# Side-chain swaps in a nanobody against polyketide cyclase

The target was a polyketide cyclase.

Target sequence: MMVQRAKTLSISIGCPPAQVCEFVNNPANLPQWAKGLCKSARPAGDHWLLDTPSGELFLRFVPPNPFGVLDHFVGAPGGEVYVPMRVIANGEGSELLFTLFQSPTLPDAAFAADEKLVAQDLLSLKALLEAAR

Starting nanobody, numbered sequentially along the chain: QVQLQESGGGLVQAGGSLRVSCAASGRISSRDTMAWFRQAPGKEREFLAAMDGDGITNYGDSVRGRFTISRDYAKNSVDLQLDGLRPEDTAVYYCAAWKSIGYSGAALLLAYWGQGTQVTVSS

A model of the two together, with the target as the first chain:
Amino acid sequence: MMVQRAKTLSISIGCPPAQVCEFVNNPANLPQWAKGLCKSARPAGDHWLLDTPSGELFLRFVPPNPFGVLDHFVGAPGGEVYVPMRVIANGEGSELLFTLFQSPTLPDAAFAADEKLVAQDLLSLKALLEAAR
Amino acid sequence: QVQLQESGGGLVQAGGSLRVSCAASGRISSRDTMAWFRQAPGKEREFLAAMDGDGITNYGDSVRGRFTISRDYAKNSVDLQLDGLRPEDTAVYYCAAWKSIGYSGAALLLAYWGQGTQVTVSS
Repeated sequence: MMVQRAKTLSISIGCPPAQVCEFVNNPANLPQWAKGLCKSARPAGDHWLLDTPSGELFLRFVPPNPFGVLDHFVGAPGGEVYVPMRVIANGEGSELLFTLFQSPTLPDAAFAADEKLVAQDLLSLKALLEAAR
Repeated sequence: QVQLQESGGGLVQAGGSLRVSCAASGRISSRDTMAWFRQAPGKEREFLAAMDGDGITNYGDSVRGRFTISRDYAKNSVDLQLDGLRPEDTAVYYCAAWKSIGYSGAALLLAYWGQGTQVTVSS
């Protein structure tokens, strides 16, 4: 049984979980905060298409749910990767969790570069949501 | 499209040195991570060295101190200087690159590999 290295990033957001989920669960908002991932997003049936630095990727979220689960899948025709995200209550605000997995062939330098980008994206998301309150 | 082209492989005697180079074209830029791997027959691909867009390096344990990664940002290339070569270093050497988009799980879909260059170290 193989277990990949994982790192969970978290950020506290001064908005209730429902507000955070509503914003994040709408892929049209991704270009505003997930700036490492995509420049634009457009709907395409049961998934979305993202314009990314690596070309067009698809994205789909798990079904809407009341549990703060924002898991989604990002990929191309050859396969997809799982991206777990969770929102939990933190007092009157939220704690947003984002887990990165390191595939066996990904060097530590590449994993660290992605971690840095996710940290910046989470800061952008926090700033956007808190400014809108 | 991204293409990675390795060069510089060849035959060298034990104790000798080689420099292998990888030229990147297409969407790979100075901000992306580039790395070297090798694969000997019947063995799994082994990580050797990587350099990210900020110049931060990391090395595999088996080659630390003997191999040196460097980048020429003007040529958009990455080199690996191979010193103190041993017969055990005989392998196909592969260049790899990753577009960093903040989704490390997606790296399998965004990894680019060269065709490899053969390095053979004779006793």

All structures were computed rather than measured, as was each verdict on whether a swap strengthened, weakened or maintained binding.

## 1. I101E

In the binder's CDR3, I101 lay against target L37 and P53, its backbone hydrogen-bonded to target D114. Predicted affinity decreased with I101E, and the starting design remained the running best. The variant could not be placed reliably; a charge may have suited this nonpolar patch poorly in the starting arrangement.

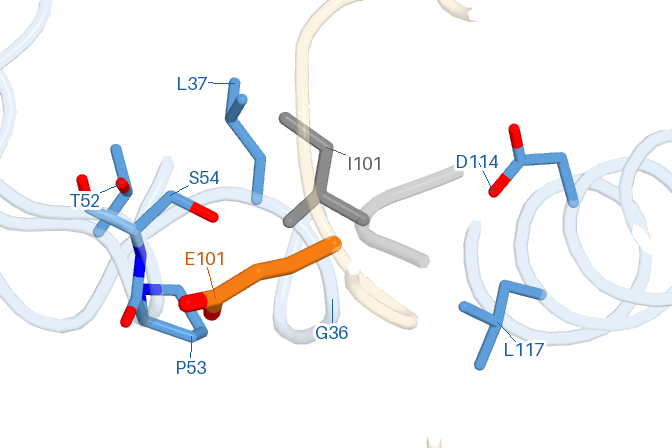
I101E overlaid on the earlier pose near target L37, P53 and D114, with the old side chain gray, the new one orange and target residues blue. In every panel, a dashed line is a polar contact in that particular model; the discussion ignores those that don't recur across predictions.

## 2. I101G

I101G removed the same side chain from target L37 and P53 altogether. Predicted binding improved, making this the running best. G101 only grazed P53, but the binder shifted: its Y103 formed a backbone hydrogen bond with target G36 and its framework F37 met target T105, while its D54 lost a salt bridge to target K116. Glycine's flexibility may have let the loop settle differently.

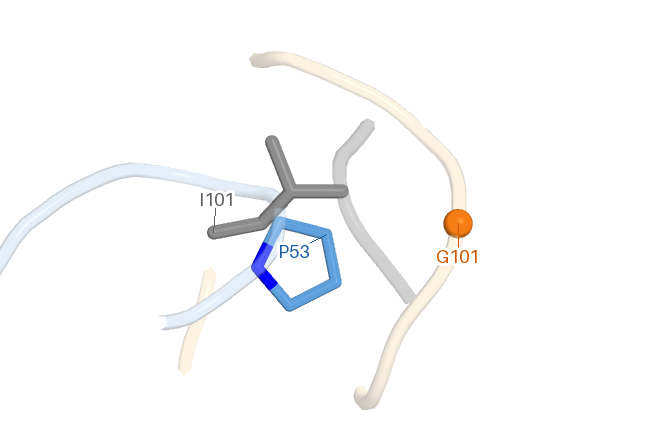
I101G beside target P53, with the old binder overlaid on the new pose.

## 3. N58E, Y103R, S104R and G105I

Binder N58, in CDR2, had grazed target A109. In CDR3, Y103 lay against target G36, L37, D114, L117 and V118 and hydrogen-bonded to D121, while S104 and G105 bound target D114 through their backbones. Together, the four swaps were predicted to be beneficial and were carried forward.

E58 hydrogen-bonded to the backbone of target D108 and A109. R103 kept the tyrosine's packing partners and formed a salt bridge with D114. R104 added packing on target A110, A113 and D114, and I105 on target V81 and L106, both retaining their backbone bonds. Charge pairing and fuller nonpolar contact plausibly helped, although no swap could be credited alone.

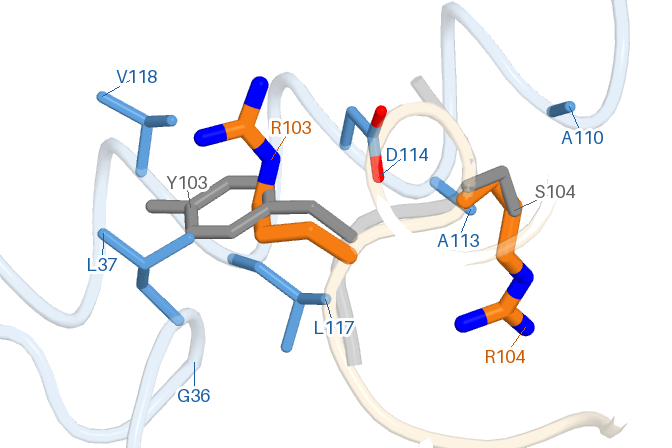
Y103R and S104R among target G36, L37, A110, A113, D114, L117 and V118.

## 4. E58R, K99N, A107Q and L110T

Binder E58 held the backbone of target D108 and A109. In CDR3, the K99 backbone bonded to target S54, A107 brushed that serine, and L110 covered target S54 through L57. With all four replaced, the nanobody was far less likely to bind, by the model, and the swaps were dropped. No dependable pose emerged, so the cause could not be assigned.

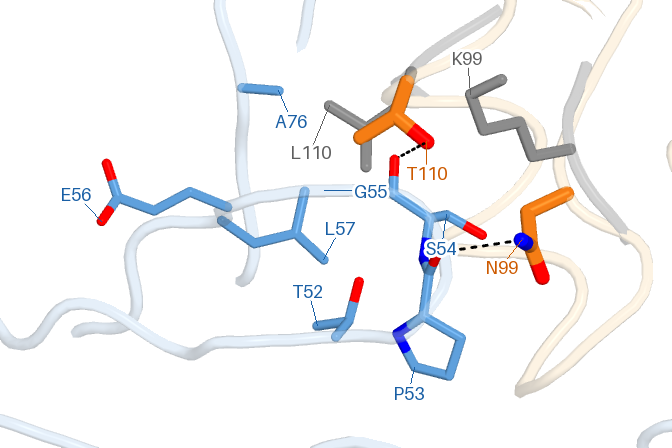
L110T and K99N near target T52 through L57.

## 5. G102K

Binder G102 sat in light contact with target G36, P53, D114 and L117. G102K was expected to reduce affinity sharply and was not kept. The lysine merely skimmed G36 and L117 and formed no salt bridge with D114, probably costing the loop flexibility for little return.

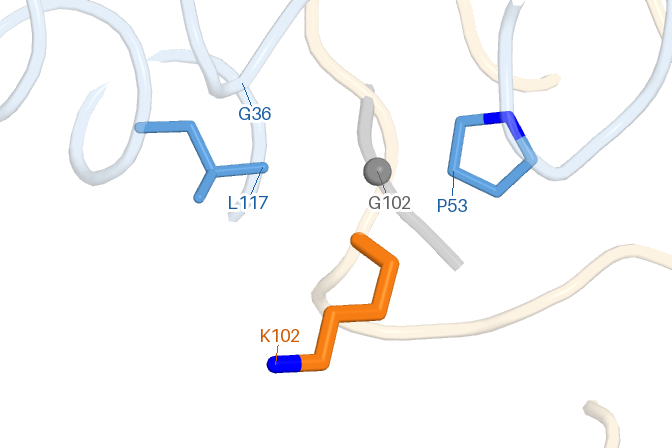
G102K near target G36, P53 and L117.

## 6. G101W

G101W placed a large aromatic ring where the binder had only grazed target P53 and S54. Predicted affinity fell steeply, so glycine stayed. W101 did pack against target G36, L37, T52 and P53, and the added contacts did not explain the loss; the ring may have been too bulky for this part of the loop.

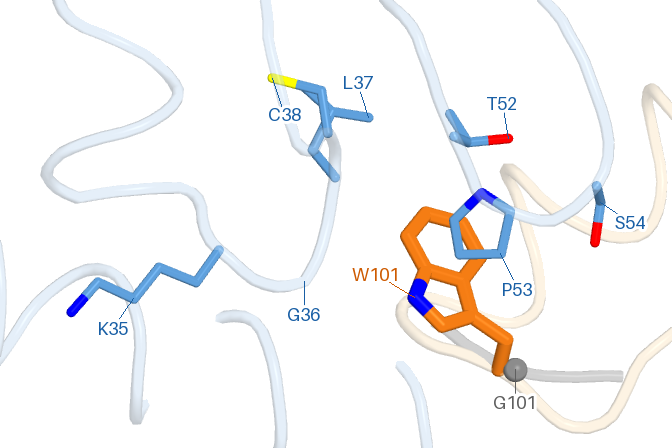
G101W among target G36, L37, T52 and P53.

## 7. G102Y

G102Y also exchanged a binder glycine for an aromatic residue, here beside target G36, P53, D114 and L117. The swap was predicted to be deleterious and was discarded. Y102 rested on G36 and P53, but the binder moved. Although its Y112 reached target P53 and S54, its L109 left target L57 and its L110 left target S54 and G55. Accommodating the ring apparently disturbed the leucines' packing.

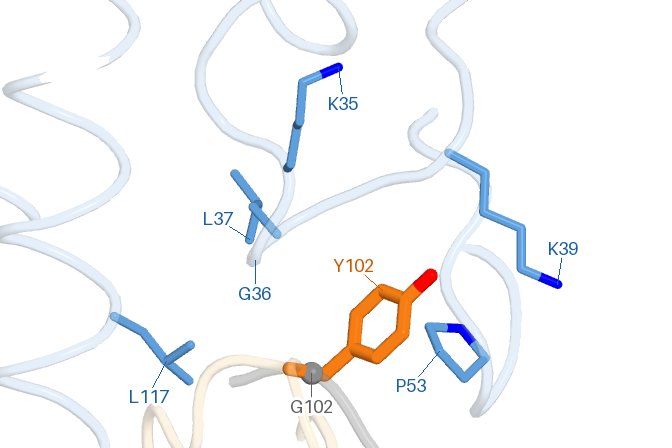
G102Y near target G36, L37, P53 and L117.

## 8. S100D

S100, in the binder's CDR3, had no consistent target contact. Predicted affinity increased with S100D, which joined the running best. D100 only brushed target P53 and S54. Elsewhere, binder framework residues E46 and F47 engaged target P104, while E58 and R103 lost hydrogen bonds to the backbone of target A109 and G36, respectively. The benefit was probably indirect, perhaps through loop shape.

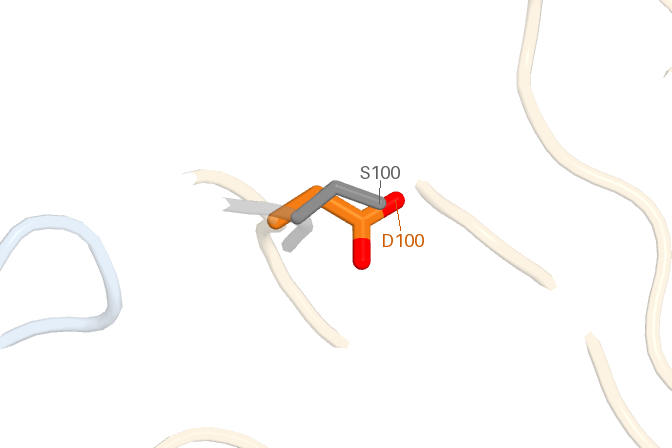
S100D, with no target residue close enough to be drawn.

## 9. G101E

G101E put glutamate at a binder position that was just touching target P53. The variant was more likely to bind, by the model, and became the running best. E101 packed on P53. Binder E58 hydrogen-bonded to the backbone of target D108 despite their like charges, and framework contacts with target P104 were lost.

Glutamate here had lowered predicted affinity in step 1, but it then replaced isoleucine in a different loop. Its value presumably depended on the intervening swaps, perhaps including the nearby arginines.

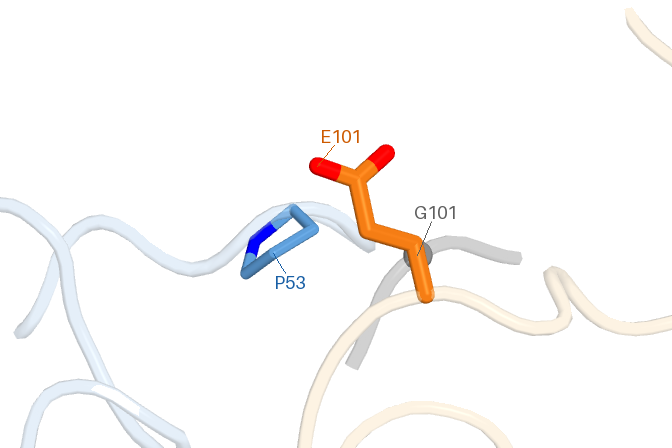
G101E beside target P53.

## 10. K99Y, G102I, A106W and L110R

Binder K99 and G102 lightly touched target P53 and its surroundings, A106 grazed target T52, S54 and L57, and L110 lay on target S54, G55 and L57. Predicted binding was greatly reduced by these four CDR3 swaps, and none was retained.

Y99 and I102 met P53, R110 kept S54 and L57, and W106 spread across target L37, L57, V74, V81 and V83. However, binder R103 lost target L37, and binder L109 lost target V74 and G79. The added bulk may collectively have displaced useful contacts.

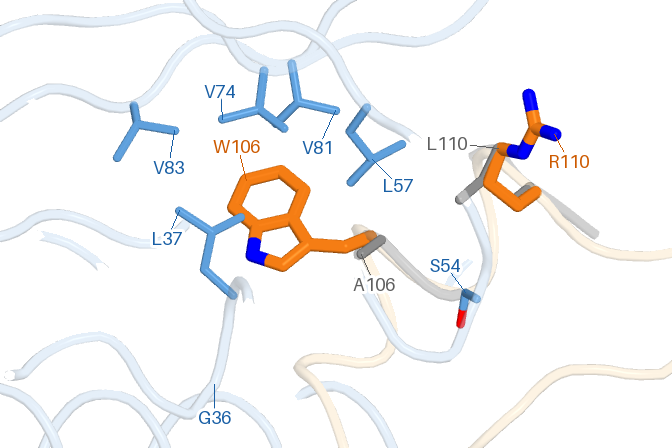
L110R and A106W near target L37, S54, L57, V74, V81 and V83.

## 11. E101W, I105S, L108W and L110Y

In the binder, E101 rested on target P53, I105 on target V81 and L106, and L110 on target S54, G55 and L57; L108 skimmed target T105 and L106. The combination was predicted to be strongly deleterious, leaving the running best unchanged. The complex could not be modelled with confidence. Tryptophan at 101 had already fared poorly alone, but any of these swaps could have contributed.

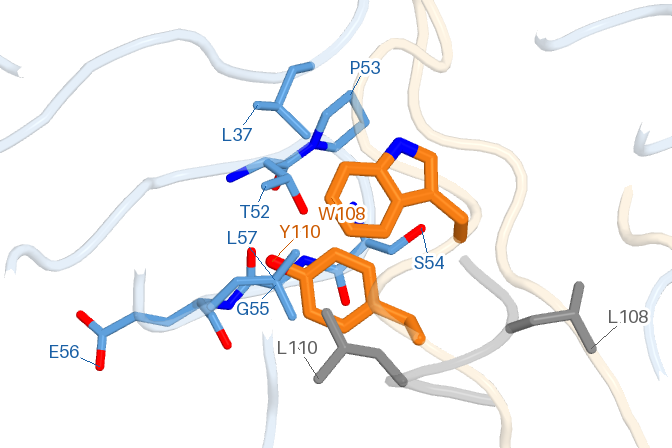
L110Y and L108W overlaid on the earlier pose, near target L37 and T52 through L57.

## 12. R104L

Binder R104 lay along target A110 and A113, its backbone bonded to target D114. R104L brought a large decrease in predicted affinity and was set aside. Leucine kept that bond and packed on target L106, A110 and D114, but not A113, while neighbouring binder I105 lost both L106 and its own bond to D114. The branched side chain may have crowded its neighbour.

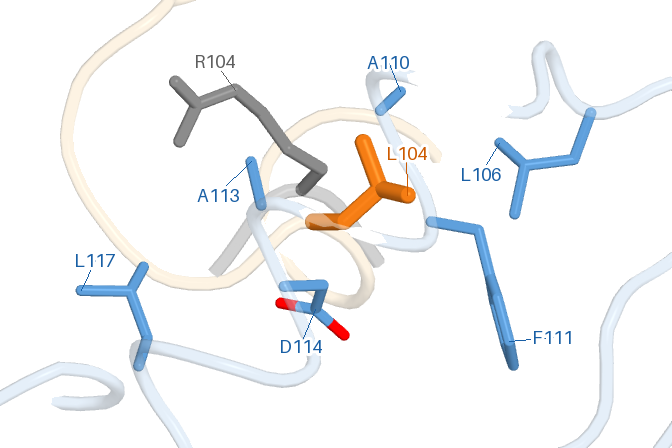
R104L near target L106, A110, A113 and D114.

## 13. R103K

Binder R103 formed a salt bridge with target D114, bonded backbone to backbone with target G36, and packed on target L37, L117 and V118. Although it preserved the charge, R103K was expected to reduce affinity markedly, and arginine stayed. K103 packed only on target A113. Binder R104 took over the salt bridge but lost its usual packing and backbone bond. Arginine's reach and flat guanidinium group seemingly mattered beyond charge.

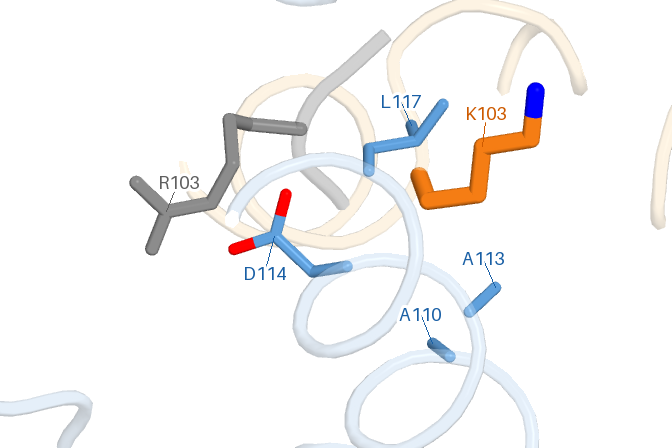
R103K near target A110, A113, D114 and L117, with the old binder overlaid on the new pose.

## 14. R104H

R104H introduced a ring in place of the binder arginine lying on target A110 and A113 and backbone-bonded to D114. Predicted binding was reduced, and the swap was not adopted. H104 kept A110 and the backbone bond and added a side-chain hydrogen bond to D114, yet missed A113. Like leucine, it may have been too short to span this helical surface.

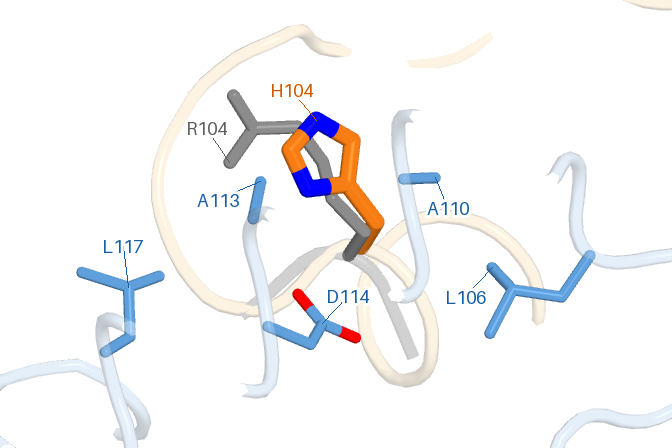
R104H near target A110, A113 and D114.

## 15. G102Y

G102Y was repeated with D100 and E101 now present in the binder, the glycine still grazing target G36, P53, D114 and L117. Predicted affinity dropped substantially, and glycine was retained. Y102 packed on target G36, L37, C38, T52 and P53, while binder R103 lost its packing on G36 and binder R104 lost target A113. Again, the ring seemed to gain contacts at other residues' expense.

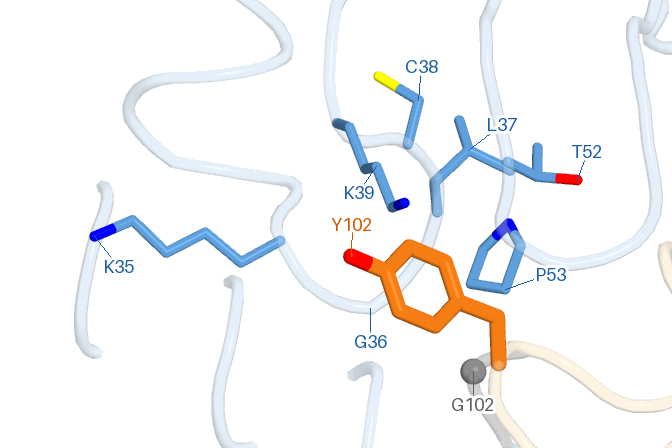
G102Y among target G36, L37, C38, T52 and P53.

## 16. R103D

R103D reversed the charge of the binder residue that paired with target D114 and packed on target G36, L37, L117 and V118. The variant was much less likely to bind, by the model, and was rejected. The pose changed, with D103 lying on target P53 and hydrogen-bonding to target S54. Binder R104 lost target A110 and its bond to D114, and binder I105 left target V81. Repulsion from D114 probably contributed to the rearrangement.

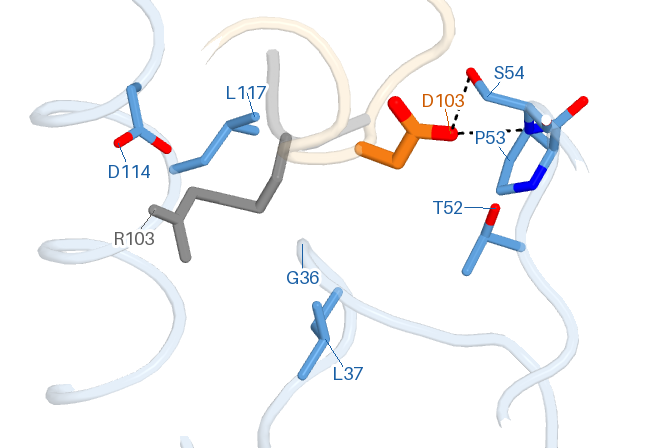
R103D near target P53, S54, D114 and L117.

## What the predictions favored

The best design overall came from step 9. It carried N58E, S100D, I101E, Y103R, S104R and G105I, had a confidently modelled interface, and was predicted to bind far better than the start.

Final sequence: QVQLQESGGGLVQAGGSLRVSCAASGRISSRDTMAWFRQAPGKEREFLAAMDGDGITEYGDSVRGRFTISRDYAKNSVDLQLDGLRPEDTAVYYCAAWKDEGRRIAALLLAYWGQGTQVTVSS

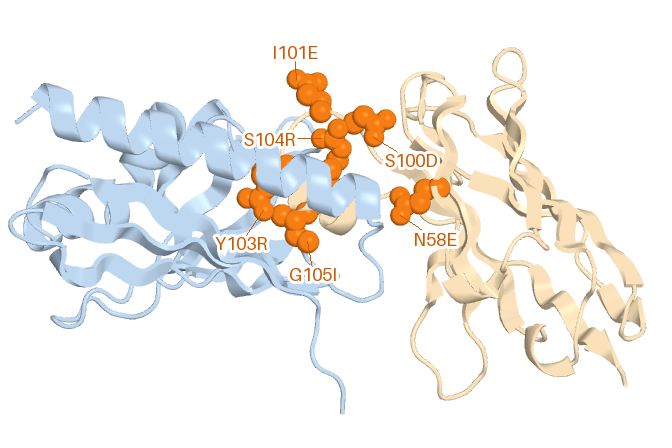
The final complex, with the target pale blue, the binder pale orange and side chains differing from the start as orange spheres.

The predictions favored a CDR3 anchored on target D114. Binder position 103 preferred arginine, which paired with that aspartate while lying against target L37, L117 and V118. Position 104 also preferred arginine, spanning target A110 and A113, and the backbones of 104 and 105 both bonded to D114.

Nonpolar binder residues surrounded this anchor: I105 on target V81 and L106, L109 on target L57, V74 and V81, L110 on target S54 through L57, and F37, F47 and W98 on target T105 or P107. Binder E58 bonded to the backbone of target D108 and A109. None of these was tested alone. Position 100 favored aspartate over serine, and 101 favored glutamate only in the remodelled loop.

The predictions argued against replacing binder G102 with larger residues, placing tryptophan at 101, or shortening either arginine, even where the replacement made new contacts of its own.